# Designing a minibinder for a DUF86 domain-containing protein

The target is a DUF86 domain-containing protein from Hydrogenedentes bacterium.

Target sequence: MPHPDPGACLLDIRQAATAIASFIEGMDESAFRNDKKTQAAVQYQIMIIGEAAKCLPLTFCEENAHIPWNAIARMRDRLIHGYATVDLGIVWTTAAEGIPALLRFIDACRKSE

Starting binder: MKSKEERKRESRAEIERQFNIVKAIAANGGVITKDMKAIHIFFLGLLSDDEELFEEVREELEKLP

Modelled complex:
Amino acid sequence: MPHPDPGACLLDIRQAATAIASFIEGMDESAFRNDKKTQAAVQYQIMIIGEAAKCLPLTFCEENAHIPWNAIARMRDRLIHGYATVDLGIVWTTAAEGIPALLRFIDACRKSE
Amino acid sequence: MKSKEERKRESRAEIERQFNIVKAIAANGGVITKDMKAIHIFFLGLLSDDEELFEEVREELEKLP
């Protein structure tokens, strides 16, 4: 079985994460809670990140075990099946704080290659 | 095919597994950066249906060096 290129999966994650940052630019949590379109767009991109994480090679994930790749990979199922129960505050802080942290990790990976 | 209770158990197990990995890194002298804590807190929080379990995990992550 050919070993997938982690670079392509990381680029997909980076693109989705960058879209989230763009979607919430200039917002605070109150604005986000009142903007159902942005809520849906952000959650969709989080699901894309989860799908892209599934294509990462196992060796890459093991070498970077300090990132919760399995939890990230589960985001599509979580958001599809639990949409009505998801805490919008956690979605907001994921978008505003977690996503930039993930972007910094991805950018650091590119530099050390 | 999966029940609501089965999904809840699986999410709980994954949260505990990821937290144990981070604890092992810290126990072996690894550095858990602020960004790594943030990624864990937010993605495990999104995964969680159990607010009490997540709050326990969040507090323990905040304590890590």
């Amino acid at each position: 079985m050919p070993h997938p290129d982690p670079g392509a999966c990381l680029l997909d994650i980076r693109q989705a994460a960058t879209a989230i940052a763009s979607f919430i630019e200039g917002m605070d949590e109150s604005a986000f809670r009142n903007d159902k379109k942005t809520q849906a767009a952000v959650q969709y991109q989080i699901m894309i990140i989860g799908e892209a994480a599934k294509c990462l090679p196992l060796t890459f994930c093991e070498e970077n075990a300090h990132i919760p790749w399995n939890a990230i990979a589960r985001m599509r199922d979580r958001l599809i099946h639990g949409y009505a129960t998801v805490d919008l505050g956690i979605v907001w802080t994921t978008a505003a704080e977690g996503i930039p942290a993930l972007l910094r990790f991805i950018d650091a990976c590119r530099k050390s290659e | 095919m999966k029940s609501k209770e089965e999904r809840k158990r699986e999410s709980r197990a994954e949260i505990e597994r990821q937290f144990n990995i981070v604890k092992a890194i810290a126990a072996n002298g690894g550095v858990i950066t602020k960004d790594m804590k943030a990624i864990h807190i937010f993605f495990l929080g999104l995964l969680s249906d159990d607010e009490e379990l997540f709050e326990e995990v969040r507090e323990e992550l905040e304590k890590l060096p």

Every structure and outcome here is a computed prediction, and none has been confirmed by experiment.

## Step 1: R17L, Q18H, A38Q

What happens when the binder takes R17L and Q18H in helix 1 and A38Q in helix 2?

Result: A large predicted loss, so the starting binder remains the best design so far. Its Gln18 rests against target Pro68, while Arg17 and Ala38 only graze the target. The variant has no reliable pose, and no single swap can be blamed.

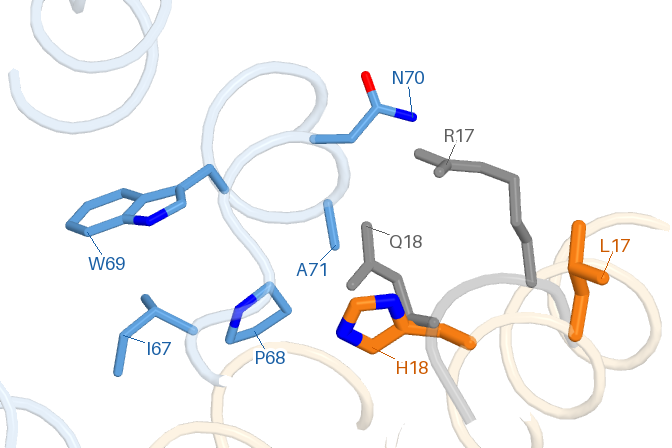
Q18H and R17L near target Pro68 and Asn70, with old side chains gray, new ones orange and target residues blue. Throughout, dashed lines are the polar contacts of just the one model drawn; the description keeps to bonds found in a majority of the models.

## Step 2: E14W

How does E14W fare in helix 1?

Result: The predicted loss is large. Binder Glu14 lies against target Asn70 and Arg74, and with tryptophan no convincing complex forms. A bulky, uncharged ring probably suits this polar patch poorly.

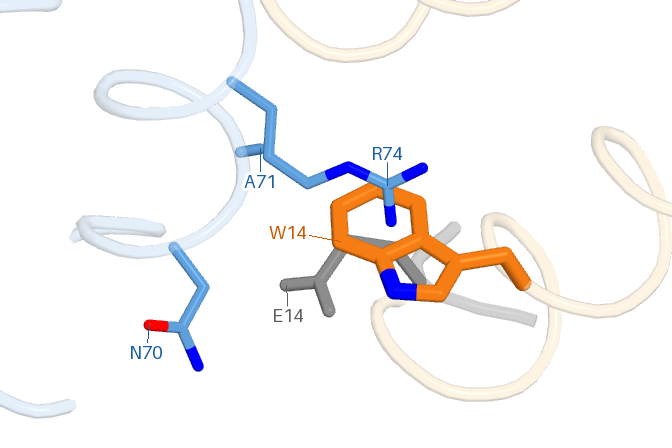
E14W beside target Asn70, Ala71 and Arg74.

## Step 3: Q18K, F42N, L47I

What follows from Q18K in helix 1 with F42N and L47I in helix 2?

Result: A predicted loss. Binder Lys18 gives up the packing on target Pro68. Asn42 hydrogen-bonds to target Thr93 and Thr94 but leaves Glu97, while Ile47 keeps leucine's partners. The weakened helix 1 contacts may contribute, though no swap is isolated.

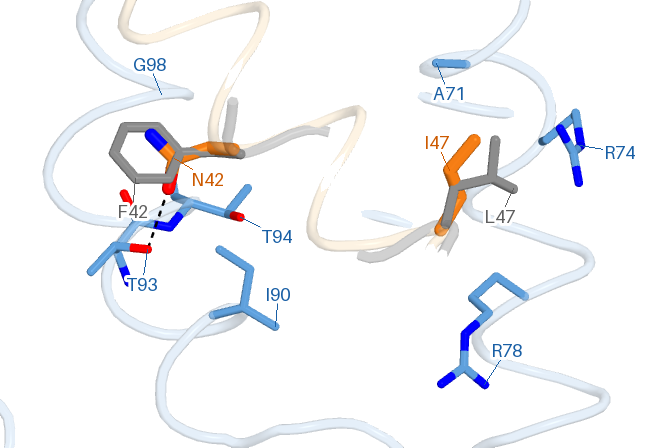
F42N and L47I with target Thr93, Thr94, Ala71 and Arg74.

## Step 4: Q18V

What does Q18V do on its own?

Result: It brings a large predicted loss. Where binder Gln18 meets target Pro68, valine leaves the pose uncertain. Its short, branched side chain may lack the reach, and it cannot form hydrogen bonds.

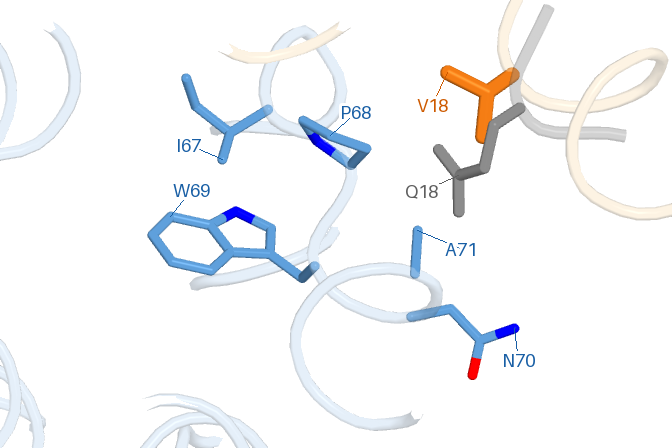
Q18V near target Ile67, Pro68 and Asn70.

## Step 5: R7I, H40A, F42Y

Where does R7I in helix 1 lead, alongside H40A and F42Y in helix 2?

Result: To a predicted gain, and all three swaps carry forward. Binder Tyr42 keeps phenylalanine's packing and adds hydrogen bonds to target Thr94 and Glu97. Ile7 leaves target His81, and Ala40 largely withdraws from the His66–Pro68 loop. Binder Gln18 now bonds to the backbone of target Ala65, and Leu44 reaches Pro68. The smaller residue 40 might let the binder settle, but the credit cannot be divided.

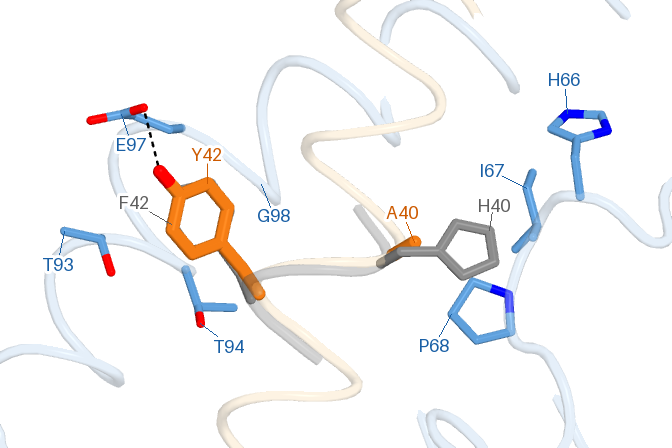
F42Y and H40A with target Thr94, Glu97, His66 and Pro68.

## Step 6: Y42Q

What comes of changing the same position again, with Y42Q?

Result: Another predicted gain, so Gln42 joins the best design so far. It loses tyrosine's contact with target Glu97 but hydrogen-bonds to Thr93 and the backbone of Thr94. An amide plausibly suits these threonines, although Asn42 makes the same contacts within the losing combination of step 3.

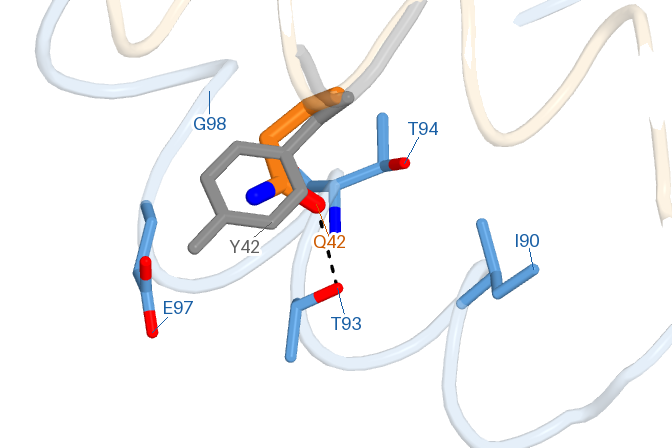
Y42Q beside target Thr93, Thr94 and Glu97.

## Step 7: K4R, R17E, I39L

How do K4R and R17E in helix 1 combine with I39L in helix 2?

Result: They produce a large predicted loss. Binder Leu39 retains isoleucine's partners, target Ile67, Ala101 and Leu102. Arg4 merely brushes target Thr85, while Glu17 and Glu14 lose touch with target Asn70. Such modest changes do not explain the drop.

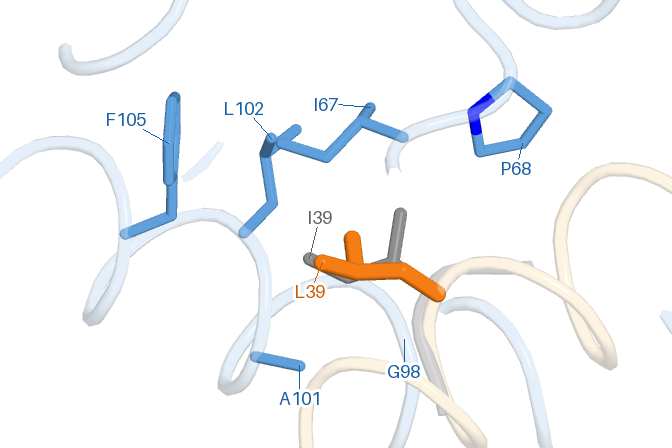
I39L among target Ile67, Ala101 and Leu102.

## Step 8: A40T

What is the effect of A40T in helix 2?

Result: The prediction is essentially unchanged, and Ala40 stays. Binder Thr40 replaces a faint contact with target Pro68 by a hydrogen bond to the His66 backbone. That bond may only repay the cost of shedding water.

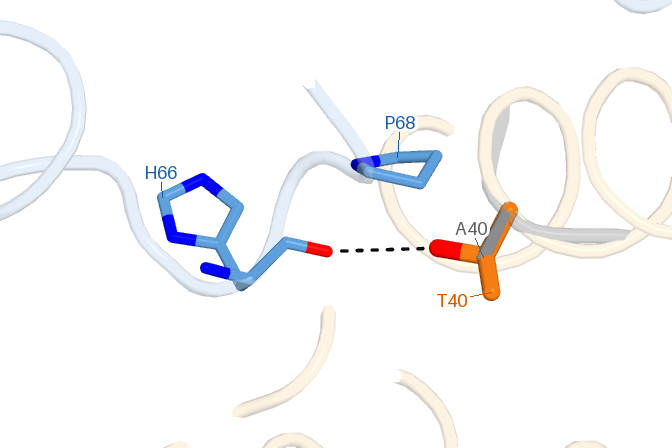
A40T beside target His66 and Pro68.

## Step 9: D49N

What about D49N, in the loop after helix 2?

Result: This swap gives a predicted gain and is kept. Binder Asp49, initially salt-bridged to target Arg78, by now hardly meets it. Asn49 hydrogen-bonds to the backbone of target Thr85 and Asp87 and packs against Val86. Unlike aspartate, asparagine can donate side-chain hydrogen bonds, and it probably avoids repulsion from Asp87 too.

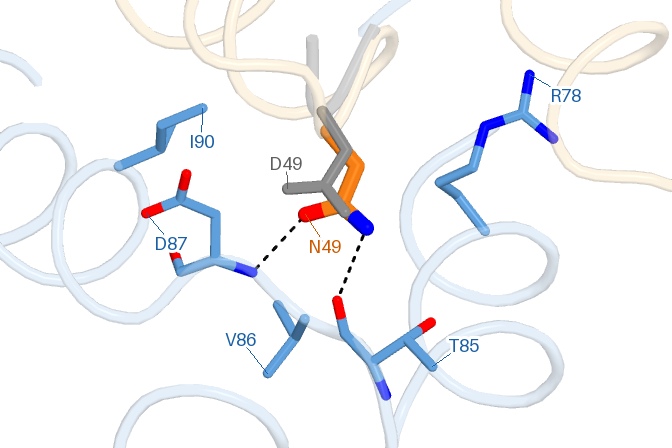
D49N with target Arg78, Thr85, Val86 and Asp87.

## Step 10: L44F

How does the interface respond to L44F in helix 2?

Result: With a large predicted loss. Binder Phe44 keeps leucine's contact with target Pro68 and adds Ala71, but neighbouring Phe43 loses target Thr94. The larger ring may wedge the helix out of place.

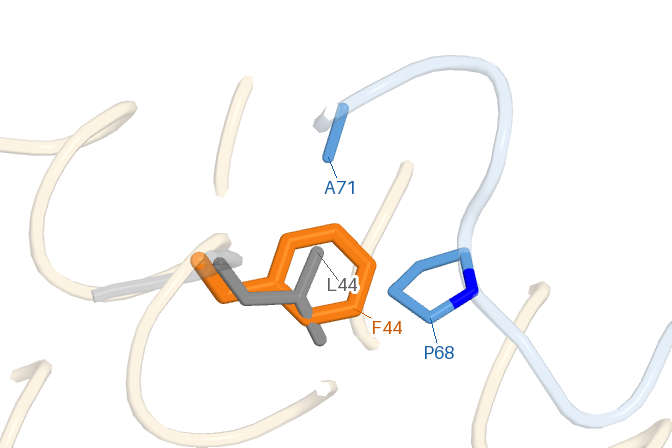
L44F against target Pro68 and Ala71.

## Step 11: L47K

What does L47K bring to helix 2?

Result: A large loss is predicted. Binder Leu47 nestles against target Ala71, Arg74 and Met75, with its backbone bonded to Arg78. Lysine yields no dependable pose, perhaps because it puts positive charge on a greasy patch flanked by arginines.

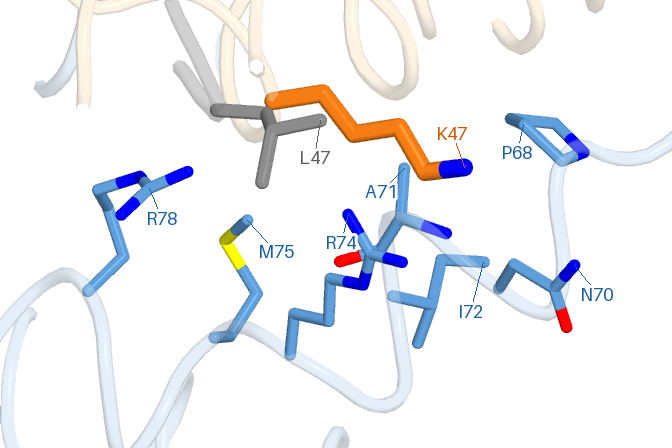
L47K, overlaid on the earlier pose, near target Arg74, Met75 and Arg78.

## Step 12: D35E, L47A, R58S

How do D35E and L47A in helix 2 fare with R58S in helix 3?

Result: Together they give a large predicted loss. Binder Glu35 preserves the salt bridge to target Arg104, and Ser58 sheds only a marginal contact with Glu97. Ala47 no longer packs against target Arg74 or Met75, making the missing bulk a likely but unproven cause.

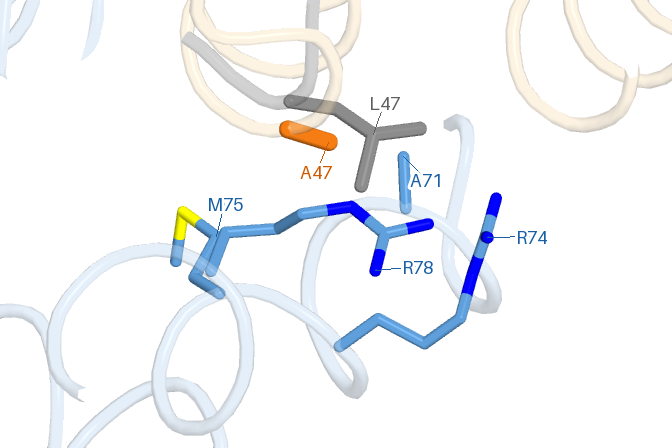
L47A beside target Ala71, Arg74 and Met75.

## Step 13: Q18H, E51R, F54M

What happens when Q18H returns, with E51R and F54M in helix 3?

Result: A predicted gain, and the trio enters the best design so far. Binder His18 loses glutamine's bond to target Ala65, keeps the one to the His66 backbone, and packs along His66, Ile67 and Pro68. Arg51 turns a like-charge encounter with target Asp87 into a salt bridge, though it sits near Arg33. Met54, like phenylalanine, covers target Ile90. Wider packing and better charge pairing could both help, and Q18H's different fate in step 1 shows that context matters.

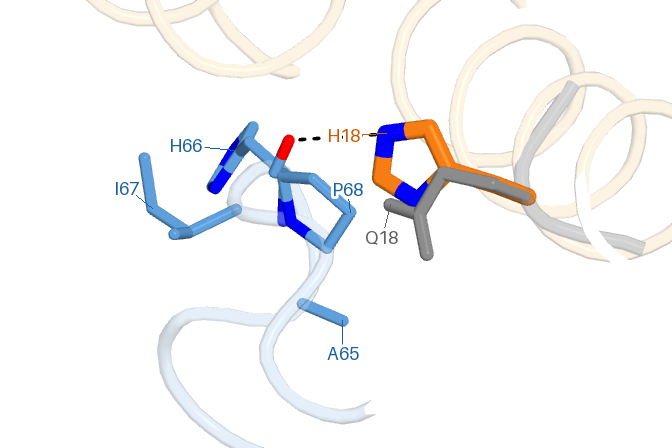
Q18H along target Ala65, His66, Ile67 and Pro68.

## Step 14: E14Q, H18S, M36L

What do E14Q and H18S in helix 1 do with M36L in helix 2?

Result: The combination suffers a large predicted loss. Binder Gln14 drops glutamate's hydrogen bond to target Asn70, and Ser18 only skims the loop that histidine covers. Leu36 keeps methionine's contacts with target His66 and Ile67, so suspicion falls on helix 1.

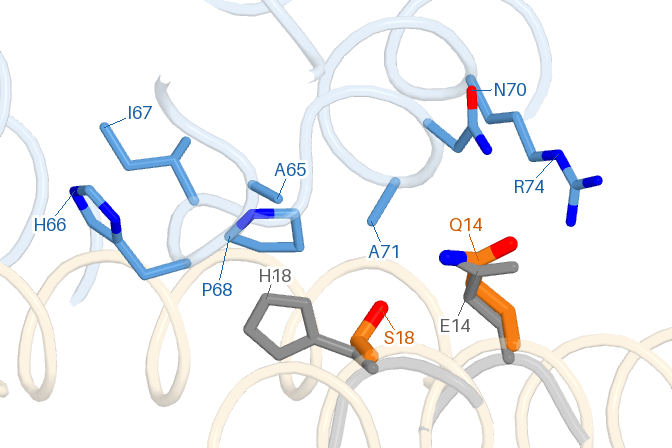
H18S and E14Q with target His66, Pro68 and Asn70.

## Step 15: I39L, Q42R, R51L

Where do I39L and Q42R in helix 2, plus R51L in helix 3, take the design?

Result: To a large predicted loss, with no trustworthy pose. The swaps replace the binder's partners for target Ile67, Thr93 and Asp87 at once. I39L also features in step 7, but is never tested alone.

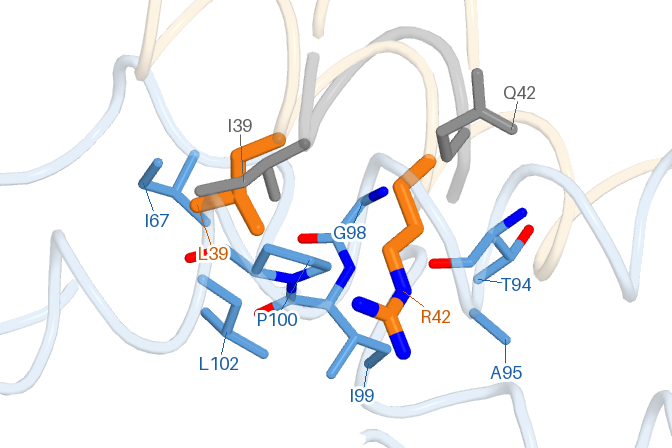
I39L and Q42R, overlaid on the earlier pose, near target Ile67, Thr94 and Leu102.

## Step 16: Q42Y

What does Q42Y do in the present background?

Result: The prediction holds about level, and Gln42 stays. Binder Tyr42 regains the hydrogen bond to target Glu97 and surrenders the one to Thr93. Glutamine's advantage in step 6 thus seems to depend on the surrounding design.

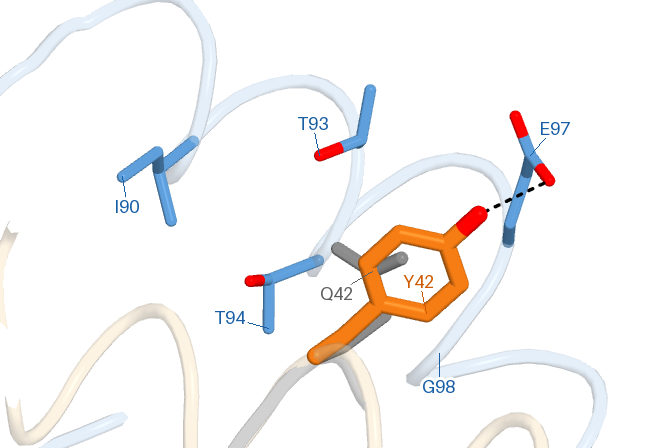
Q42Y beside target Thr93, Thr94 and Glu97.

## Step 17: F43W

How does F43W play out in helix 2?

Result: There is little predicted change, so Phe43 remains. Binder Trp43 keeps the packing on target Ile72, Met75, Thr94 and Leu102 and extends to Gly98 and Ile99, while Met36 loses target Ile67. The pocket apparently accepts a larger ring without rewarding it.

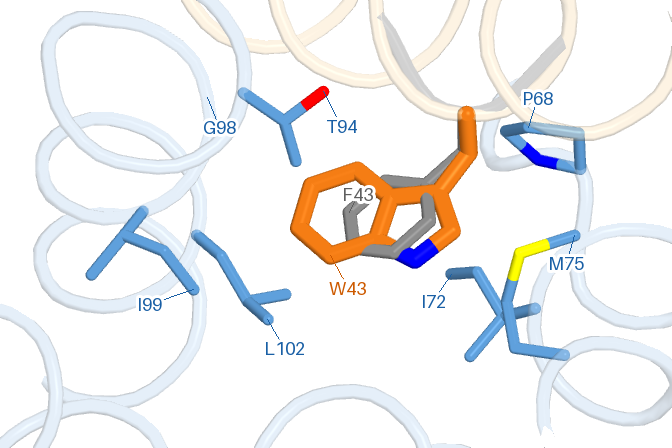
F43W among target Ile72, Met75, Ile99 and Leu102.

## Step 18: R17K, F43A, R51P

What follows from R17K, F43A and R51P, one in each helix?

Result: A large predicted loss, and no credible pose. Binder Arg17 scarcely touches the target, but Ala43 strips the ring from the hydrophobic pocket. Pro51 cannot salt-bridge to target Asp87 and may disturb helix 3. Either could be responsible.

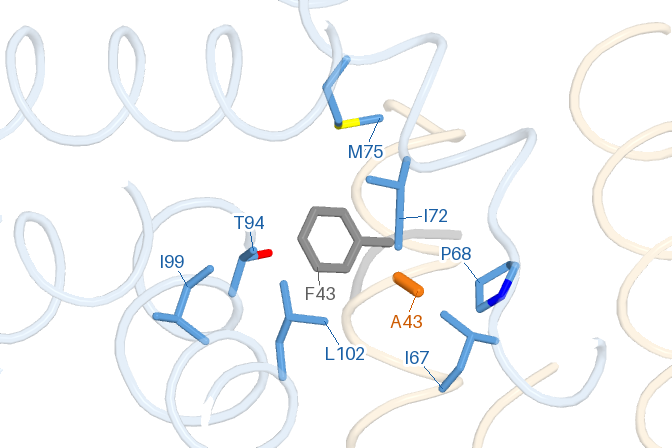
F43A, overlaid on the earlier pose, near target Ile72, Met75 and Leu102.

## What this target wants from a binder

The overall best design comes from step 13 and carries R7I, Q18H, H40A, F42Q, D49N, E51R and F54M. It shows a large predicted gain over the start, with a confidently modelled interface.

Final binder: MKSKEEIKRESRAEIERHFNIVKAIAANGGVITKDMKAIAIQFLGLLSNDRELMEEVREELEKLP

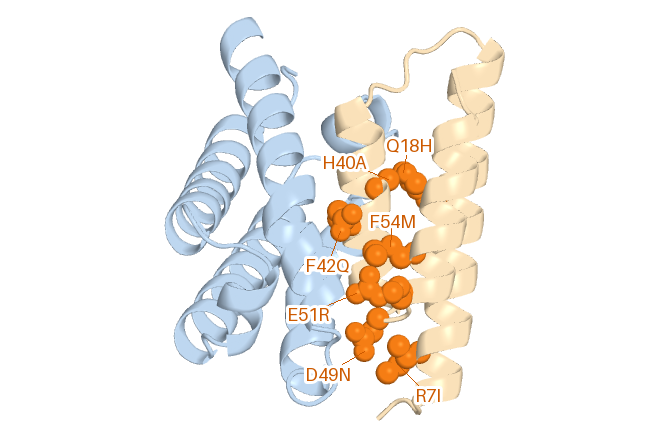
The final complex, with the target pale blue, the binder pale orange and changed side chains as orange spheres.

The predictions favor a hydrophobic face on helix 2. Binder Ile39, Phe43, Leu46 and Leu47 cover the surface around target Ile67, Met75, Thr94 and Leu102. Position 43 accepts either phenylalanine or tryptophan, while leucine fares better than phenylalanine at 44. Alanine or threonine serves at 40.

Around that core, the favored binder pairs Glu14 with target Asn70, His18 with the His66–Pro68 loop, and Asp35 with Arg104. It has glutamine or tyrosine at 42 beside target Thr94, asparagine at 49 against the Thr85–Asp87 backbone, and arginine at 51 facing Asp87. Of the retained swaps, only Y42Q and D49N show predicted gains in isolation.

The predictions argue against tryptophan at binder position 14, valine at 18, phenylalanine at 44 and lysine at 47. Less directly, they discourage serine at 18, leucine at 39 and alanine at 43 or 47, which appear only in combinations.